# A nanobody against a CBS domain-containing protein

The starting design is a nanobody that lays its CDR3 along an edge of its target, a CBS domain-containing protein from Pseudonocardiaceae. Every structure and binding effect described here is predicted by computer, not measured at the bench.

Target sequence: MELATAPVISIDDETDALAALRAMHTNQIRHLPVLSAGSCVGIVSETDLLTGLLTRTRGPLPTCGELCRRPAPSVDERASRAHVARVMRESASDAVVVWSGRHVVGVLTAVDLVRSLVQEGETP

Starting nanobody: EVQLVESGGGLVQPGGSLRLSCTASGMIDGIKSRGWYRQAPGNQRELAATIKSSGRIKYADSVKGRFTISRDKNTVYLQMNSLKPEDTAVYYCHLALSLDEFLSITYWGQGTQVTVSS

Structure prediction before any mutation:
Amino acid sequence: MELATAPVISIDDETDALAALRAMHTNQIRHLPVLSAGSCVGIVSETDLLTGLLTRTRGPLPTCGELCRRPAPSVDERASRAHVARVMRESASDAVVVWSGRHVVGVLTAVDLVRSLVQEGETP
Amino acid sequence: EVQLVESGGGLVQPGGSLRLSCTASGMIDGIKSRGWYRQAPGNQRELAATIKSSGRIKYADSVKGRFTISRDKNTVYLQMNSLKPEDTAVYYCHLALSLDEFLSITYWGQGTQVTVSS
Repeated sequence: MELATAPVISIDDETDALAALRAMHTNQIRHLPVLSAGSCVGIVSETDLLTGLLTRTRGPLPTCGELCRRPAPSVDERASRAHVARVMRESASDAVVVWSGRHVVGVLTAVDLVRSLVQEGETP
Repeated sequence: EVQLVESGGGLVQPGGSLRLSCTASGMIDGIKSRGWYRQAPGNQRELAATIKSSGRIKYADSVKGRFTISRDKNTVYLQMNSLKPEDTAVYYCHLALSLDEFLSITYWGQGTQVTVSS
């Protein structure tokens, strides 16, 4: 699937939520695979980070590892667009991690799916 | 933005050699690692060889002694000797960079076909 060829941007699980939000803003992204010791353990959204910050009343800021969805909603790199949409619906997530074996090869969002359909309908 | 261009694939007889090249276009800073993964038909992508910015190299057990990874400025190479039919796969270039203080970014090439058959 062509959608799995985009570069993968990721964040470490020990990064605090405020730093993660700043990084998301700076890079204009809203979802990040979360790595622990180089392995993807989950995915965190802008909303996950905001909710975590708004509900934490004392102590240190929550980290991406604490706030991420585990396991990340996931598809294989050969998955059809329909299958991706089904996983998003079933997991109530607007993003999935794309795998080839044990290696993350992409992140696919609901917006990416919509963009793909528009491009196919208007031009090749 | 960084783009990876692979070359050097093709058809070769068992026992033959090929040299793959992968050149990164654009400005690259903060290289963490570079290397090659491969995917045979019907199989999952697996590591073939990586080289970290420190110079540390890792090979899959199945290719040790036959494959050699090396690097130049924007280019990483994979010398493949004593090729076997089981080496037949699409070979993907892999580049991992530090994007900023908190983020990492990973690029994959489009892949180059290596076919080993008599």

Numbering runs sequentially along each chain, without an antibody scheme. Binder S104 and T106 pair backbone to backbone with S10 and V8 on a target strand. Between them, binder I105 rests on target P7 and I9, while L103 nestles among target I9, I11, A23, N27 and L32. The framework holds a second patch, where binder R45 forms a salt bridge with target E77. Each mutant is made from the best design so far, the incumbent, and compared with it.

## The hydrophobic side chains of CDR3

Is it correct to say that the I105→F mutant outperforms the incumbent? No, it is predicted to bind less well. Phenylalanine touches target P7 and I9 just as isoleucine does, and binder L99 even gains contact with target N27. The contacts show no loss, so perhaps a flat ring fits this surface less snugly than a compact, branched side chain.

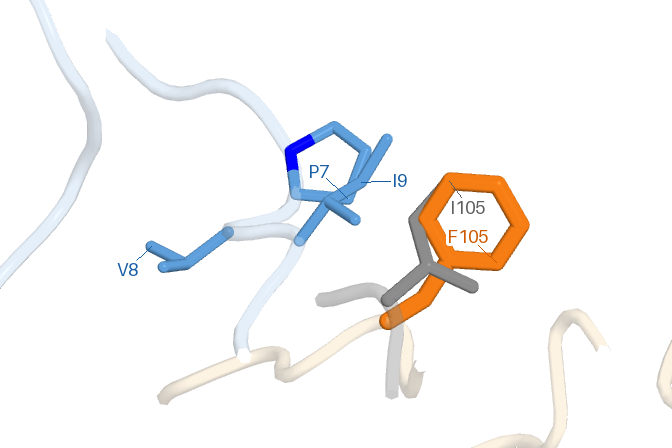
I105→F beside target P7, V8 and I9, with the old side chain gray, the new one orange and target residues blue. These views use one predicted model apiece and draw its polar contacts as dashes; the text counts only contacts that most of the models share.

Does F102→N damage binding to the target? It doesn't; predicted binding is about the same, and the incumbent stays. Phenylalanine lies against target T15 and helical A19, whereas the smaller, polar asparagine touches T15 and I11. Binder R45 also picks up target V105. An aromatic ring appears dispensable here.

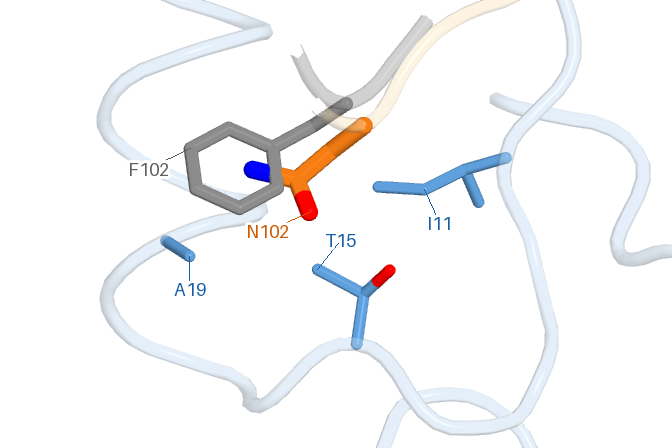
F102→N with target I11, T15 and A19.

Does the mutant with L103→W and Y107→D lose affinity? Yes, the predicted loss is large, and no reliable bound arrangement emerges. Leucine occupies a mostly hydrophobic pocket between strand and helix, which tryptophan may overfill. Aspartate, meanwhile, puts a charge where tyrosine covers target P7. Either change could be responsible.

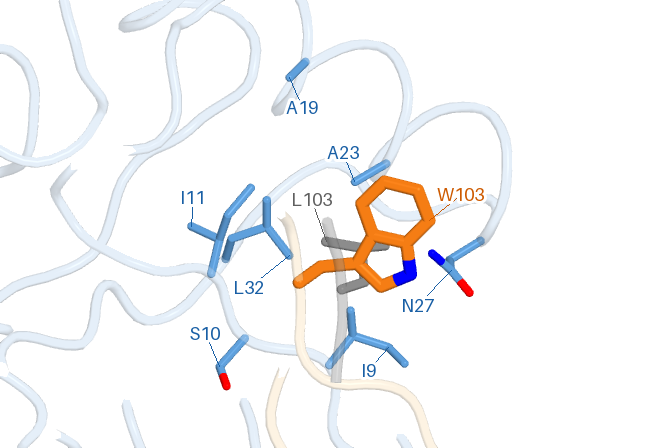
L103→W among target I9, I11, A23, N27 and L32.

## Where CDR3 meets the target strand

Do L103→Y and S104→N improve complementarity at the interface? No, modelled binding is far worse, and the nanobody cannot be placed with confidence. Tyrosine brings bulk and a hydroxyl to leucine's pocket, while asparagine enlarges the residue paired with target S10. Crowding is plausible at both positions.

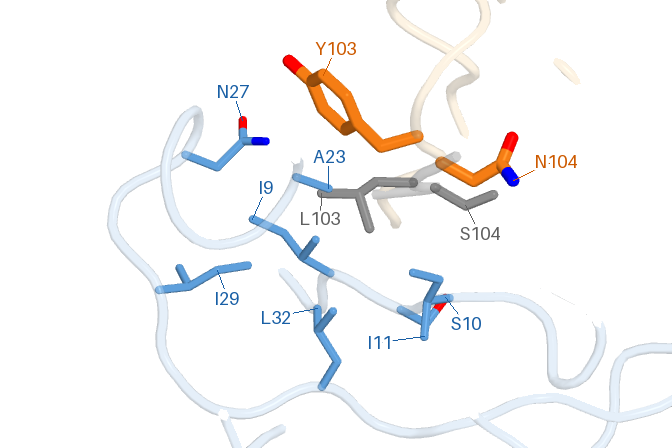
L103→Y and S104→N, laid onto the incumbent's pose, near target I9, S10, I11 and A23.

Compared with the incumbent, does the mutant with S104→P and T106→S bind better? No, predicted binding declines sharply, leaving the pose uncertain. Both original residues make backbone hydrogen bonds to the target strand. Serine at 106 could still do so, but proline lacks an amide hydrogen and restricts the backbone. That makes proline the likelier cause, though the pair cannot prove it.

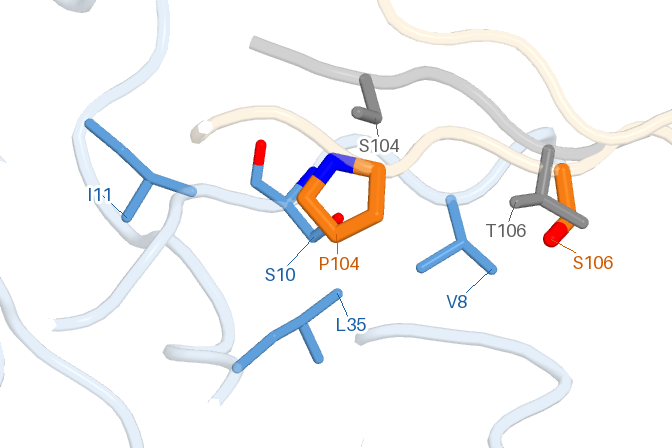
S104→P and T106→S, laid onto the incumbent's pose, beside target V8 and S10.

Would you expect L103→W with S104→T to loosen the binder's hold? Yes, the predicted hold is much weaker, with no dependable pose. Threonine keeps serine's hydroxyl and adds only a methyl group beside target S10. Tryptophan in the leucine pocket is the more drastic change and has now featured in two large losses, but never alone.

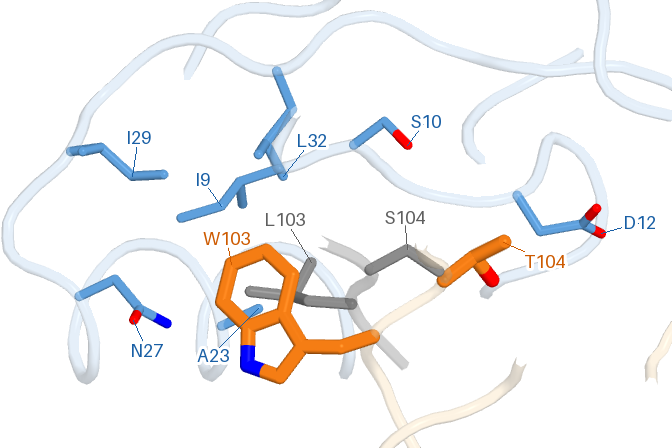
L103→W and S104→T near target I9, S10, A23, N27 and L32.

## The flanks of CDR3

Is it correct that the A96→W mutant outperforms the incumbent? Correct; it is predicted to bind better and becomes the new incumbent. Alanine makes no consistent contact with the target, whereas tryptophan reaches target L35 and G38. Glycine has no side chain, so it probably leaves room for the broad ring to settle next to the leucine. Binder S104 also gains a further hydrogen bond to target S10.

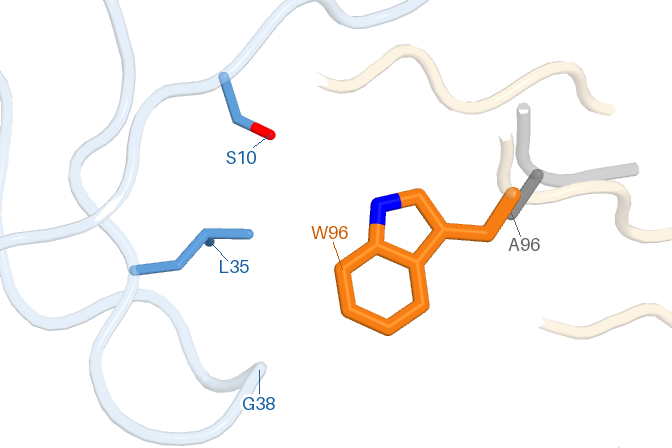
A96→W with target S10, L35 and G38.

With W96 in place, do L99→S and Y107→D damage binding? They do; predicted binding suffers badly, and no convincing pose remains. Binder L99 normally covers target I9, and Y107 covers target P7. Small polar replacements would leave both nonpolar surfaces more exposed, though the share of each change is unknown.

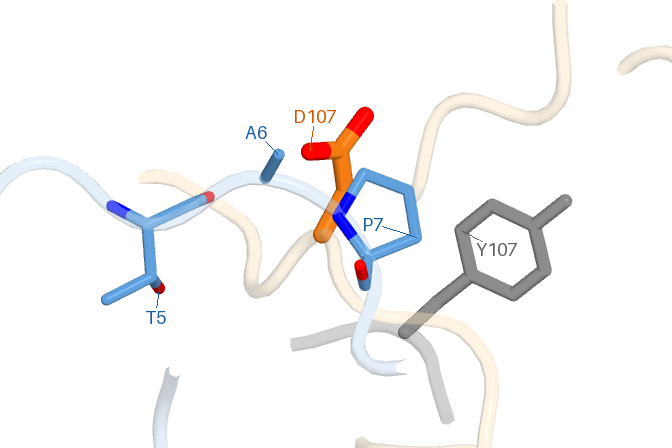
Y107→D, laid onto the incumbent's pose, near target T5, A6 and P7.

## The strand pairing and its neighbors

Does the S104→Y mutant lose affinity for the target? Yes, a great deal of predicted affinity is lost. The backbone pairing with target S10 survives, and the ring reaches target I11 and D12. But serine's additional hydrogen bond to S10 disappears, as does the packing of binder R45 against target S100. The new contacts evidently do not compensate, which suggests that a small side chain suits this position.

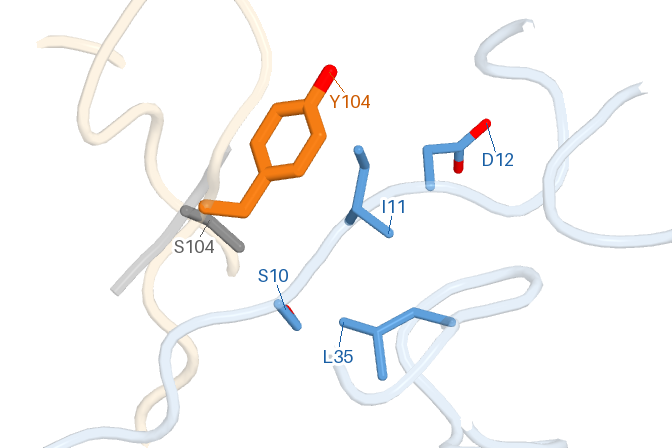
S104→Y beside target S10, I11, D12 and L35.

Do L103→Y and I105→V improve complementarity? No, computed binding worsens greatly, and the nanobody finds no trustworthy placement. Valine removes a carbon from the side chain lying on target P7 and I9, while tyrosine may crowd the pocket. Every mutant with an aromatic residue at 103 has fared this way, although each carries a second change.

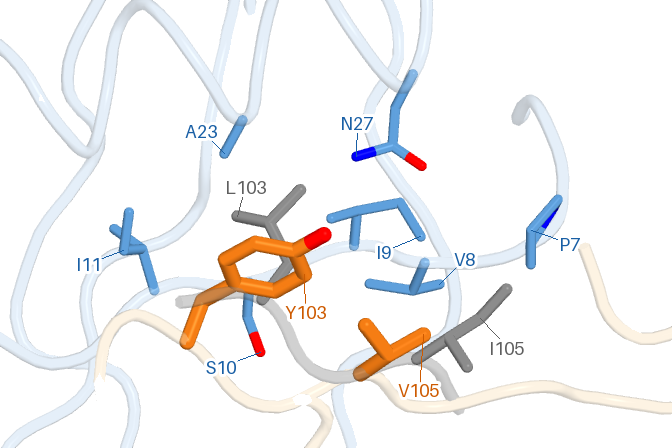
L103→Y and I105→V among target P7, I9, I11, A23 and N27.

Against the incumbent, has binding improved in the I105→L mutant? No, predicted binding declines. Leucine still meets target P7 and I9, but binder L99 loses its own contact with I9. Leucine and isoleucine are equal in size and differ in where they branch, so shape seems to matter, as it may for phenylalanine. Isoleucine's branch near the backbone also tends to favor an extended strand.

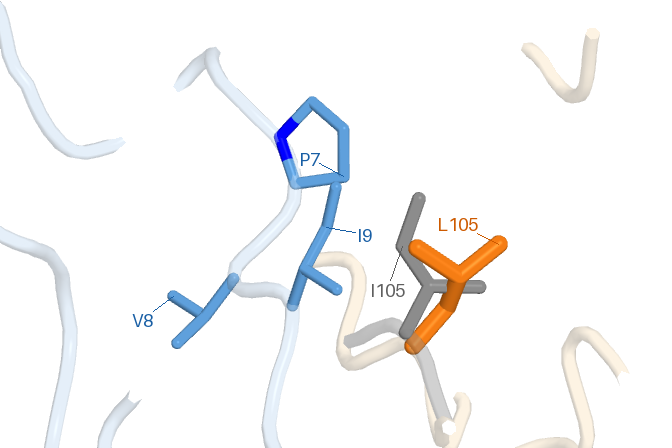
I105→L beside target P7, V8 and I9.

Would you expect D29→R with T106→S to loosen the hold? No, the predicted hold tightens, and this mutant becomes the incumbent. Position 29, in CDR1, makes no lasting target contact with either charge. Serine at 106 keeps threonine's backbone bond to target V8, and binder W96 actually loses its contact with target L35. The contacts do not explain the gain, and neither change can claim it alone. Still, S106 is tolerated here, which strengthens the case against proline in the earlier pair.

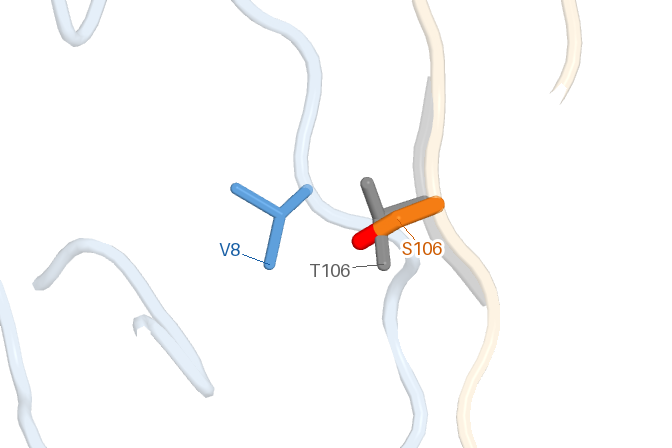
T106→S beside target V8.

## The helix side and the length of CDR3

Is it correct that the F102→K mutant outperforms the incumbent, which now carries R29, W96 and S106? No, predicted binding is on a par, so the change is not kept. Lysine touches target T15 and A19 as phenylalanine does, presumably through its hydrocarbon stem, while binder R45 loses its backbone hydrogen bond to target S100. Like the asparagine result, this suggests a forgiving, partly exposed position.

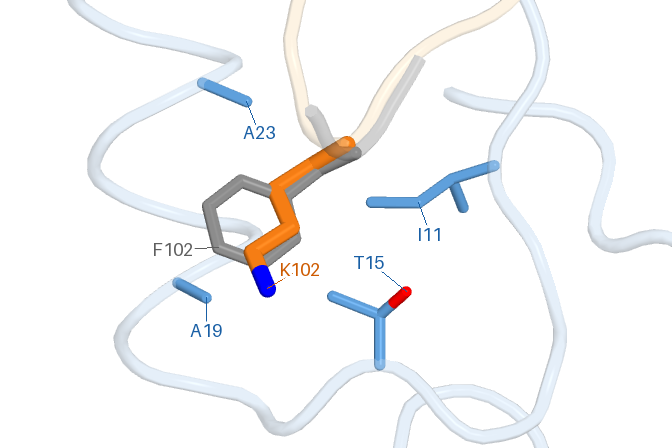
F102→K with target I11, T15, A19 and A23.

Do L97→M and F102→Y damage binding? They don't; predicted binding improves, and both pass into a new incumbent. Neither leucine nor methionine at 97 touches the target steadily, and tyrosine keeps phenylalanine's contacts with target T15 and A19. The visible gain is at binder W96, which now packs against both target L35 and G38. Methionine may help seat its neighbor, or tyrosine's hydroxyl may suit an exposed site, but the two effects cannot be separated.

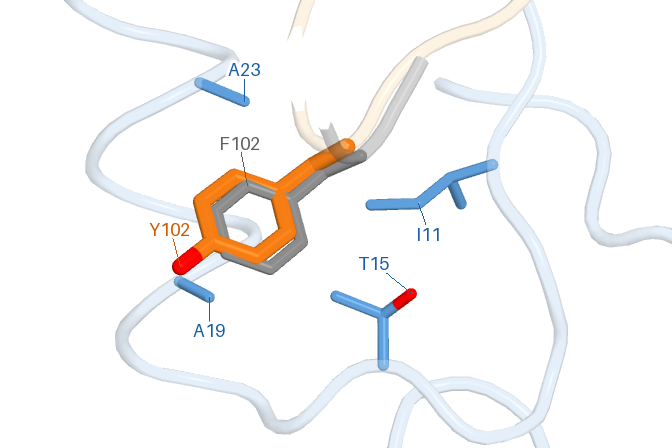
F102→Y with target I11, T15, A19 and A23.

Does the mutant with I105→V and Y107→N lose affinity? Yes, predicted affinity falls. Valine still reaches target P7 and I9, but asparagine only grazes the proline on which tyrosine rests. Aromatic rings often pack well against proline, and shrinking both side chains probably leaves this patch poorly covered. Either or both could account for the loss.

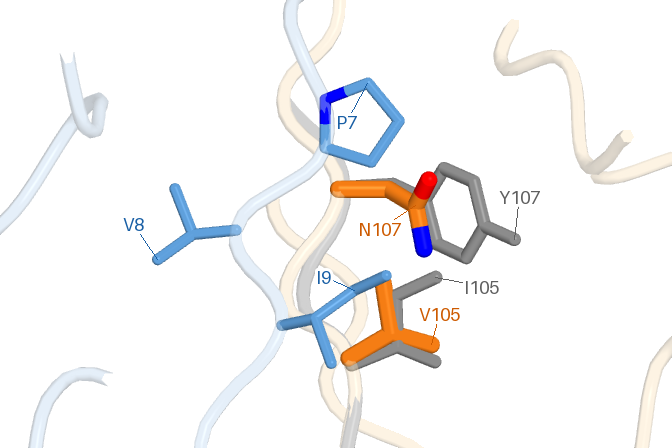
I105→V and Y107→N beside target P7, V8 and I9.

Do Y102→F and S104→P improve complementarity? No, modelled binding is far worse, and the pose becomes unreliable. Phenylalanine has already sat against target T15 and A19 in earlier incumbents, so suspicion falls on proline. It removes both the hydroxyl and the amide hydrogen that serine can offer to target S10.

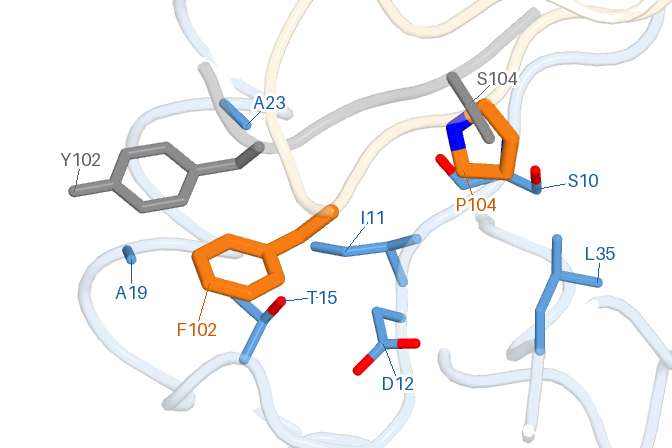
Y102→F and S104→P, laid onto the incumbent's pose, near target S10, T15 and A19.

## What the target wants from a binder

The best design overall carries D29→R, A96→W, L97→M, F102→Y and T106→S. It is predicted to bind far better than the starting nanobody, and its interface is modelled with confidence.

Final nanobody: EVQLVESGGGLVQPGGSLRLSCTASGMIRGIKSRGWYRQAPGNQRELAATIKSSGRIKYADSVKGRFTISRDKNTVYLQMNSLKPEDTAVYYCHLWMSLDEYLSISYWGQGTQVTVSS

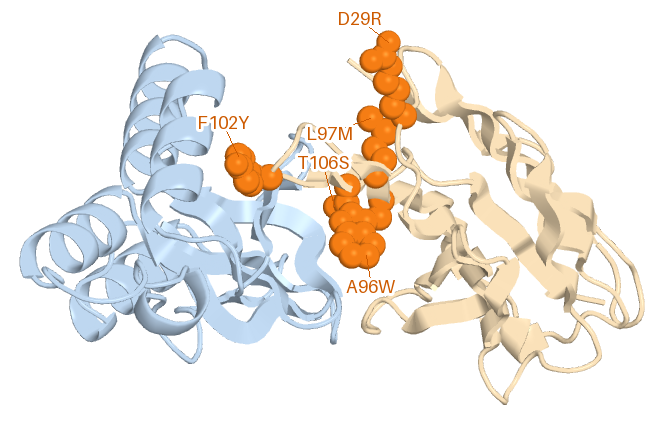
The final complex, with the target pale blue, the binder pale orange and the side chains that differ from the start as orange spheres.

The predictions favor a CDR3 that pairs with target V8 and S10 through its backbone. Binder position 104 does best as serine, small and able to make an extra hydrogen bond, while 106 accepts serine or threonine. Around that pairing they favor leucine in the pocket at 103, isoleucine at 105 over target P7 and I9, and tryptophan at 96 against target L35 and G38. Binder L99 and Y107 appear worth keeping as nonpolar cover for target I9 and P7, though they are altered only alongside other changes.

Binder position 102 is permissive, and R29, M97, Y102 and S106 are supported only in their pairs. The hydrogen bond from binder D100 to target N27 persists but goes untested. So do the framework contacts, including binder Q39 and R45 with target E77, and Y37 and W108 around target H103.

The predictions argue against tyrosine at 104 and against phenylalanine or leucine at 105. On the evidence of paired changes, they also disfavor proline at 104, aromatic rings at 103, and small polar or charged residues at 99 and 107.